The target was the secretion system C-terminal sorting domain-containing protein from Chryseobacterium, possibly a single domain of it.

Target sequence: MAIDDLTWTCYSTLGVNESTKSVQLPIYPNPIKNSEYLYLNKKVNEILIYNSEGRLIKKSNLKSNSILINDLLKGMYFLKTENTTQKFIVN

Starting nanobody, numbered sequentially along the chain: QVQLQESGGGLVQAGGSLRLSCAASGSSSSPFMVGWYRQAPGKQRELVAVITSGSPTYADSVKGRFTISRDNAKNTVYLQMDSLRPEDTAVYYCNALSMSGTFKEYWGQGTQVTVSS

Here is the predicted structure of the unmutated complex.
Amino acid sequence: MAIDDLTWTCYSTLGVNESTKSVQLPIYPNPIKNSEYLYLNKKVNEILIYNSEGRLIKKSNLKSNSILINDLLKGMYFLKTENTTQKFIVN
Amino acid sequence: QVQLQESGGGLVQAGGSLRLSCAASGSSSSPFMVGWYRQAPGKQRELVAVITSGSPTYADSVKGRFTISRDNAKNTVYLQMDSLRPEDTAVYYCNALSMSGTFKEYWGQGTQVTVSS
């Protein structure tokens, strides 16, 4: 698997065909504390954050590579963009 | 491993309706989160609708016209598209997130929707 440095992630272990996917670098920091920014590795047009129960907590339509995490209960969340979904922890 | 198969695409006149289906196979559990995305030629992919255990989420451009629903007995998610417009023309992809075991994201192959004016 993996074609170049950015796409080294082994596409043949699990997941999407290499020819149509971008390498998804982890969002950070993870875990994150309230009053910190969560950084994506590229600008996205829309960010949706769901809690572990599947409820939408936050929606942003600002084209950005970051989002402020504030006033969230400690726990597991999912960040969904037009490209992918990633898990993060608020602690 | 989960496989997703979309169906229900086709050609329809503006103002018409289509119902897309996303059938999941290869897993004993229903996916935690299922979404529909679309990509028109020359445009970036965009999220259309998401269904979880909570209330569905919709892109602003489709609110009131599209409805996402789930039939857990058939392990199938539907996207009912009403009042279709030419700008809804795109390849529609379903996407599923499984939390059974390892976090895993799955994509379907897509189904073409073409809305003529």

All structures and effects on binding were computed from a model's assessment of the interface, not measured.

## N95R and K104N

Binder N95 in CDR3 hydrogen-bonded to target K80, while binder K104 had no stable contact. The N95R/K104N mutant came out far behind the starting design in the prediction and could not be placed reliably on the target. Arginine may have crowded and repelled K80, although the substitutions were not tested separately.

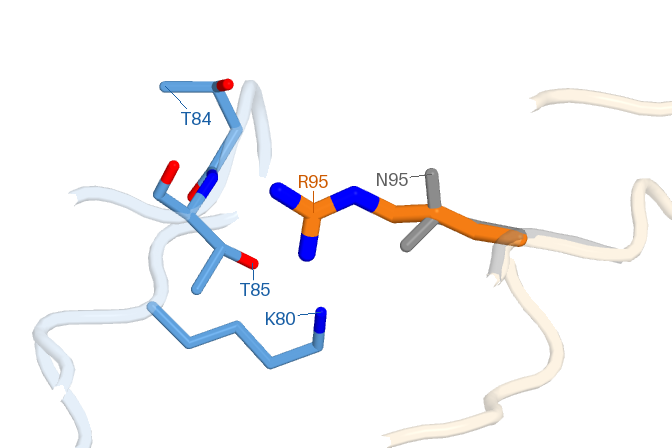
N95R overlaid on the parent pose near target K80, T84 and T85, with the old side chain gray, the new one orange and target residues blue. Here and below, any dashes link polar atoms that lie close in one sampled model; the description keeps to bonds found in a majority of the models.

## G54L and S55D

In CDR2, binder G54 only grazed the target's own G54, and binder S55 made no lasting contact. The prediction put G54L/S55D ahead, and it became the parent sequence. L54 packed against target E53, G54 and R55, whereas D55 found no steady partner. The added packing plausibly outweighed the loss of a hydrogen bond from binder S53 to the target E53 backbone, but neither substitution was isolated.

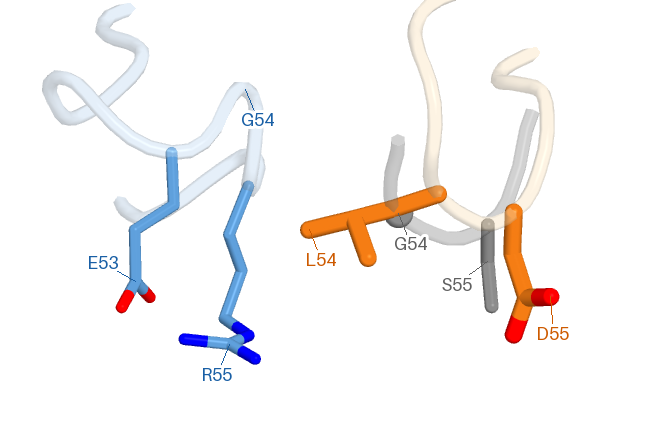
G54L and S55D beside target E53, G54 and R55.

## V50M

Binder V50 in CDR2 rested against target Y50 and K80. V50M fell behind in the prediction. Methionine touched only K80, and binder Y37 lost its hydrogen bond to that lysine, suggesting that the longer side chain disturbed a closely fitted site.

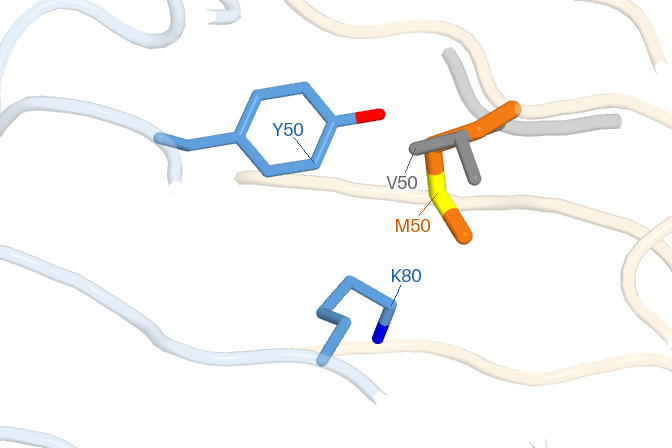
V50M with target Y50 and K80.

## F32Y and T57I

Binder F32 in CDR1 lay against target S52, E53, G54 and F78, and binder T57 in CDR2 hydrogen-bonded to target Y50. With F32Y and T57I, the mutant was predicted to trail the parent sequence by a wide margin. No dependable pose emerged. Extra bulk at either position could have been responsible.

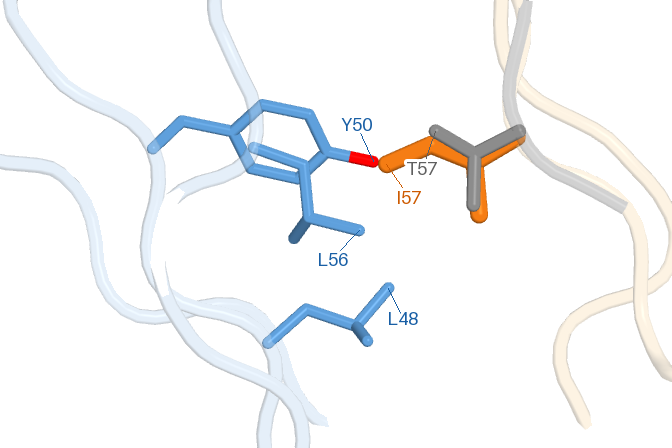
T57I overlaid on the parent pose near target L48, Y50 and L56.

## T52Q

Binder T52 in CDR2 packed against target G54 and hydrogen-bonded to its backbone. T52Q alone came out far behind in the prediction, leaving the binding geometry uncertain. Such a close approach to the target backbone probably suited a short hydroxyl-bearing side chain and left little room for glutamine.

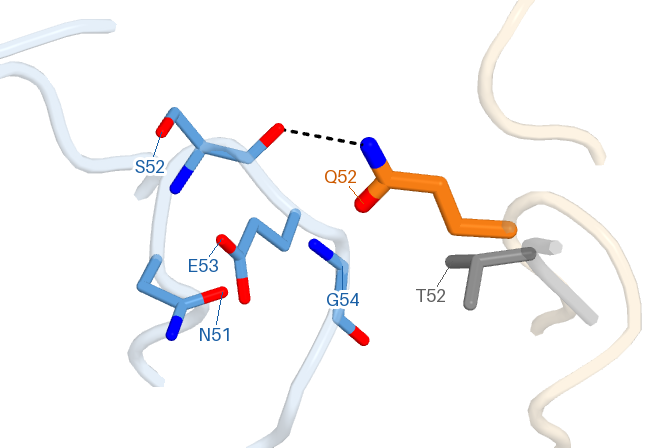
T52Q near target N51, S52, E53 and G54.

## F32D and Y58R

Binder F32 covered target F78 and the S52–G54 segment, while Y58 in CDR2 brushed target K59. The prediction placed F32D/Y58R far behind, without a reliable pose. Aspartate near target E53 and arginine near target K59 could each have added repulsion, on top of the lost aromatic packing at position 32.

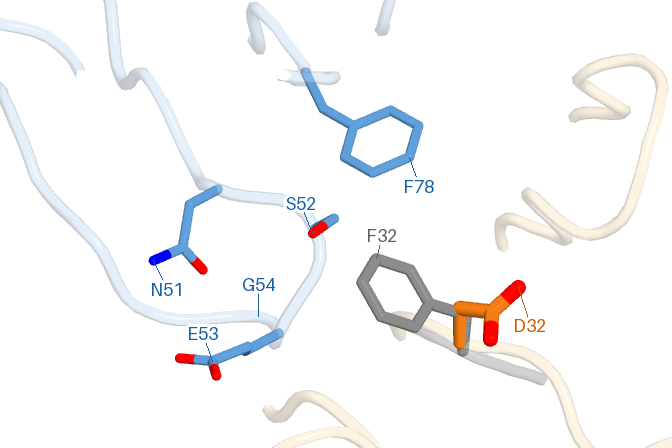
F32D overlaid on the parent pose near target N51, S52, E53, G54 and F78.

## F32K

F32K replaced the same binder ring, which touched target S52–G54 and F78, with no accompanying substitution. This mutant finished behind in the prediction. Lysine held no steady contact and the pose shifted, consistent with a flexible, charged side chain being a poor replacement for a ring against F78.

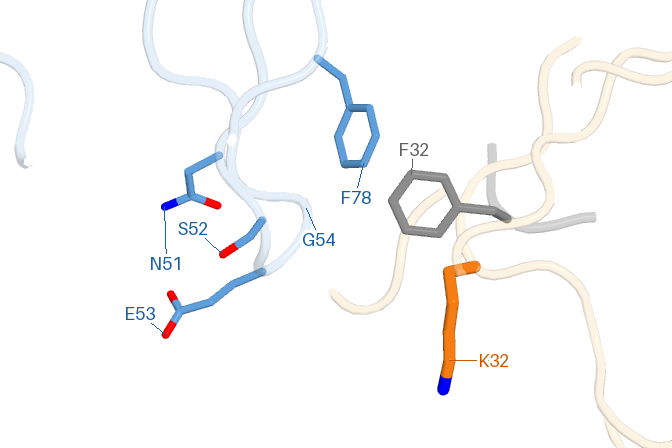
F32K near target N51, S52, E53, G54 and F78.

## Y106R

Binder Y106 in CDR3 had no persistent contact with the target. Y106R came out about level in the prediction and was not retained. Arginine likewise stayed unengaged, which probably explained the tolerance, although binder R45 lost its hydrogen bond to the target N83 backbone.

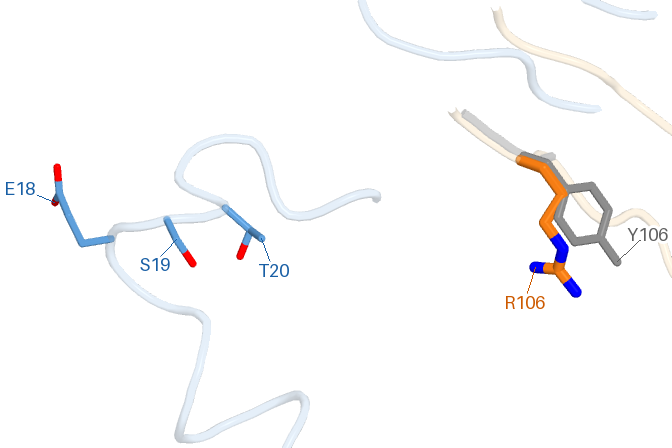
Y106R with target E18, S19 and T20.

## T57S

T57S removed a methyl group from binder T57, the hydrogen-bond partner of target Y50. In the prediction, the mutant lagged behind the parent sequence. Serine kept the bond, so the hydroxyl alone appeared insufficient. Threonine's branched shape may have helped to fill space or steady the loop.

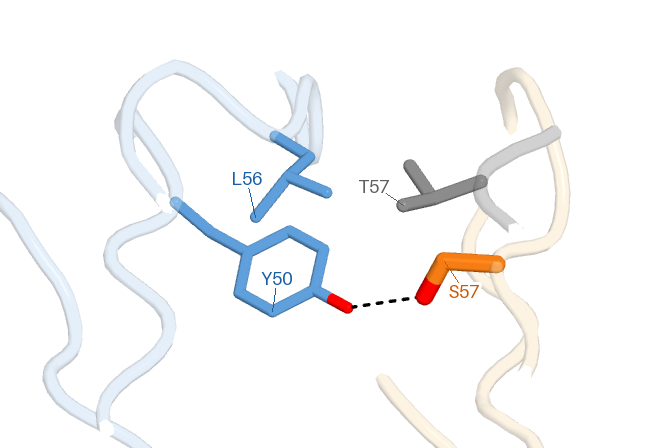
T57S beside target Y50 and L56.

## K104W and E105M

In CDR3, binder K104 had no steady partner, but E105 packed against and hydrogen-bonded to target T84 and T85, including the T85 backbone. K104W/E105M ended up behind in the prediction. W104 gained no stable contact, M105 kept only the packing against T85, and binder R45 lost its bonds to the backbone of target E82 and N83. The loss of polar contacts was a likely cause, though a cost from tryptophan could not be excluded.

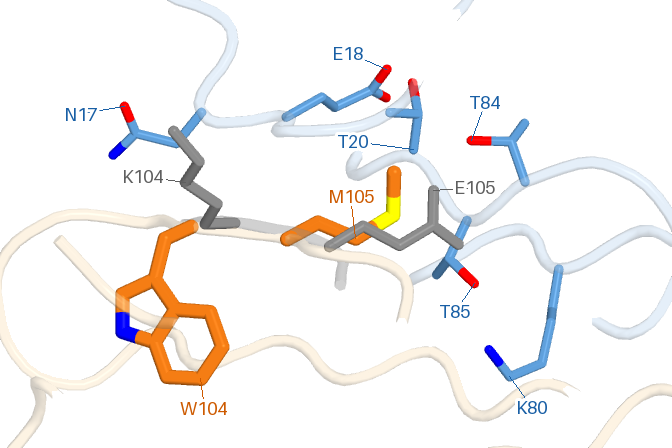
E105M and K104W with target N17, E18, T20, K80, T84 and T85.

## L97N

Binder L97 in CDR3 made a hydrophobic contact with target F78. L97N came out ahead in the prediction and was carried forward. Asparagine gave up F78 but hydrogen-bonded to target K80 and T85 and packed against T85. A small amide apparently matched these polar neighbors better than leucine had.

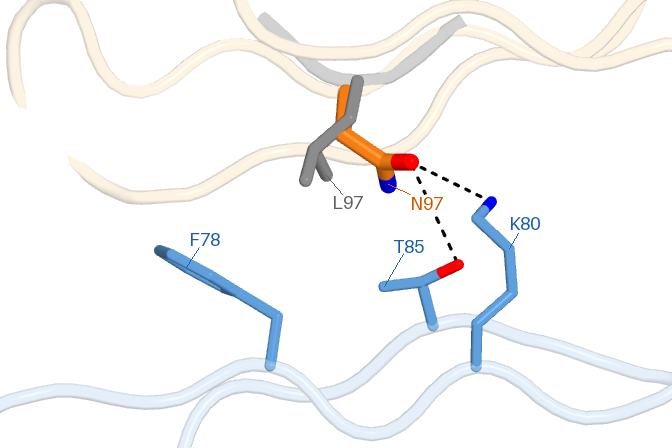
L97N with target F78, K80 and T85.

## P31I

Binder P31 in CDR1 did not engage the target consistently. The prediction ranked P31I ahead, making it the new parent sequence. Isoleucine had no steady contact either. Binder M33 gained packing against target F78, while binder F32 lost contact with target S52 and G54, and binder M99 with F78. These contacts did not clearly explain the gain; removing proline may have let the loop settle differently.

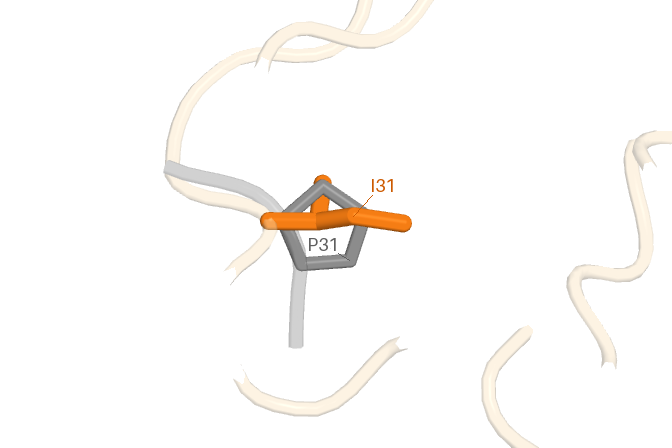
P31I, with no target residue close enough to be drawn.

## N95Y and F103P

In CDR3, binder N95 hydrogen-bonded to target K80, and F103 lay across target F78, T85, Q86 and K87. N95Y/F103P dropped far behind in the prediction and yielded no trustworthy pose. Tyrosine may have been too large beside K80, and proline both removed a broad aromatic surface and constrained the backbone. Their separate effects were unresolved.

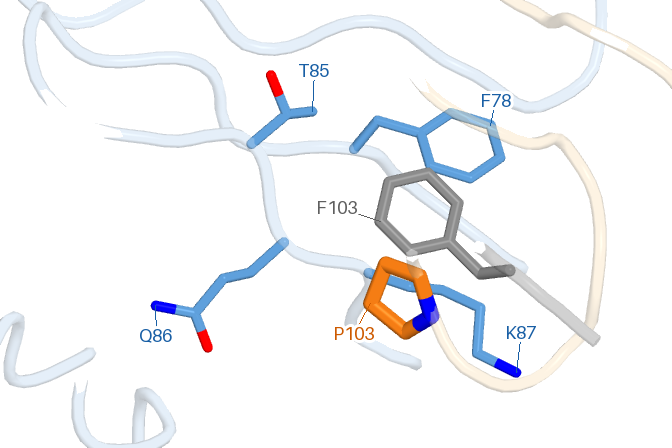
F103P overlaid on the parent pose near target F78, T85, Q86 and K87.

## L54V and P56I

In CDR2, binder L54 touched target G54 and R55, whereas P56 lacked a stable contact. L54V/P56I moved ahead in the prediction, and both substitutions were kept. V54 preserved the packing and I56 remained unengaged, but binder D55 between them now packed against target R55 and hydrogen-bonded to the target L56 backbone. Either substitution, or both, may have repositioned the loop to allow this.

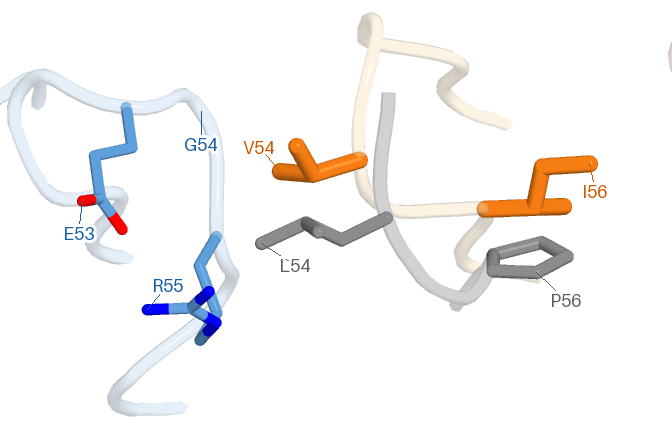
L54V and P56I beside target E53, G54 and R55.

## S53A

Binder S53 in CDR2 made only glancing contact with target E53. S53A roughly tied with the parent sequence in the prediction and was not adopted. Alanine had no steady contact, suggesting that the serine hydroxyl contributed little in this background.

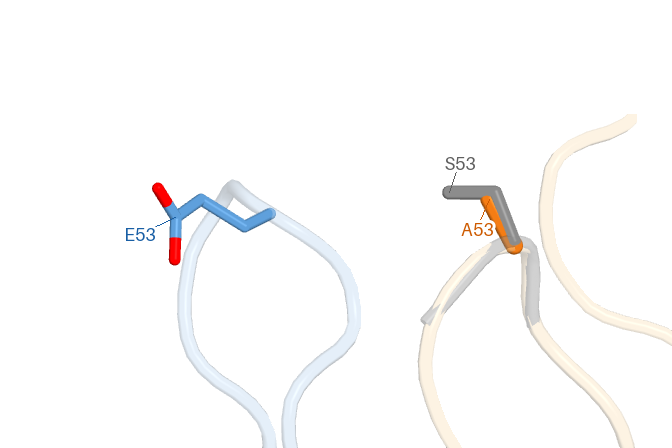
S53A near target E53.

## T57V

Binder T57 now packed against target L48 as well as hydrogen-bonding to target Y50. The prediction left T57V about even, and the parent sequence stood. Valine lost the bond but packed against target L48 and L56. Together with the serine result, this suggested that a small branched shape mattered more here than the hydroxyl.

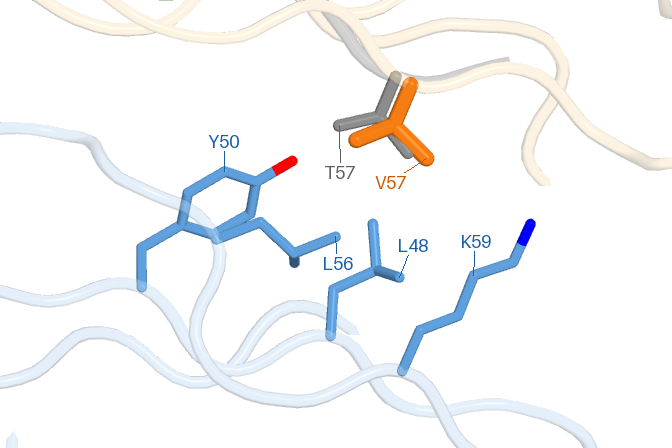
T57V with target L48, Y50, L56 and K59.

## Final design and target preferences

The best design carried P31I, G54V, S55D, P56I and L97N, and came out far ahead of the start in the prediction, with a confidently modelled interface.

Final sequence: QVQLQESGGGLVQAGGSLRLSCAASGSSSSIFMVGWYRQAPGKQRELVAVITSVDITYADSVKGRFTISRDNAKNTVYLQMDSLRPEDTAVYYCNANSMSGTFKEYWGQGTQVTVSS

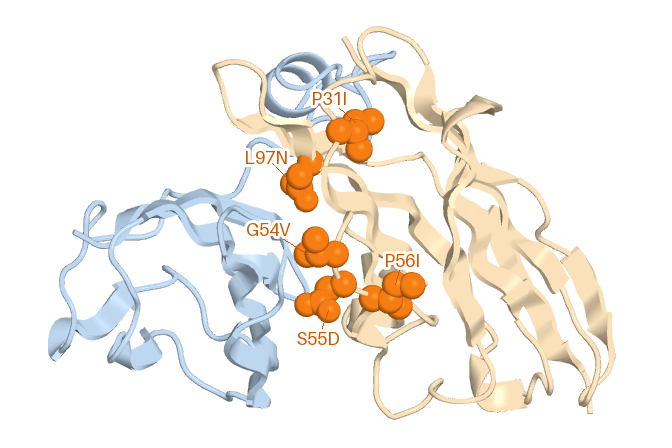
The final complex, with the target pale blue, the binder pale orange and side chains that differ from the start as orange spheres.

The predictions favored a binder that surrounded target K80 with hydrogen-bond partners (Y37, N95 and N97) and covered target Y50 with M33 and a compact V50. Aromatic F32 and F103 suited target F78, and polar E105 suited target T84 and T85, although positions 95, 103 and 105 were altered only in double mutants. In CDR2, the preferred pattern was a short hydrogen-bonding residue at 52, an aliphatic one at 54, aspartate at 55 beside target R55, and threonine or valine at 57. Binder framework residues Q44, R45 and D60 added polar contacts but, like M33 and Y37, were never varied.

Mutants replacing binder prolines 31 and 56, next to the contact residues, were also favored, while the substitutions at 53 and 106 made little difference. The predictions argued against longer side chains at 50 and 52, charge at 32 and serine at 57, and, less certainly, against bulk at 95 or loss of the ring at 103 or the carboxylate at 105.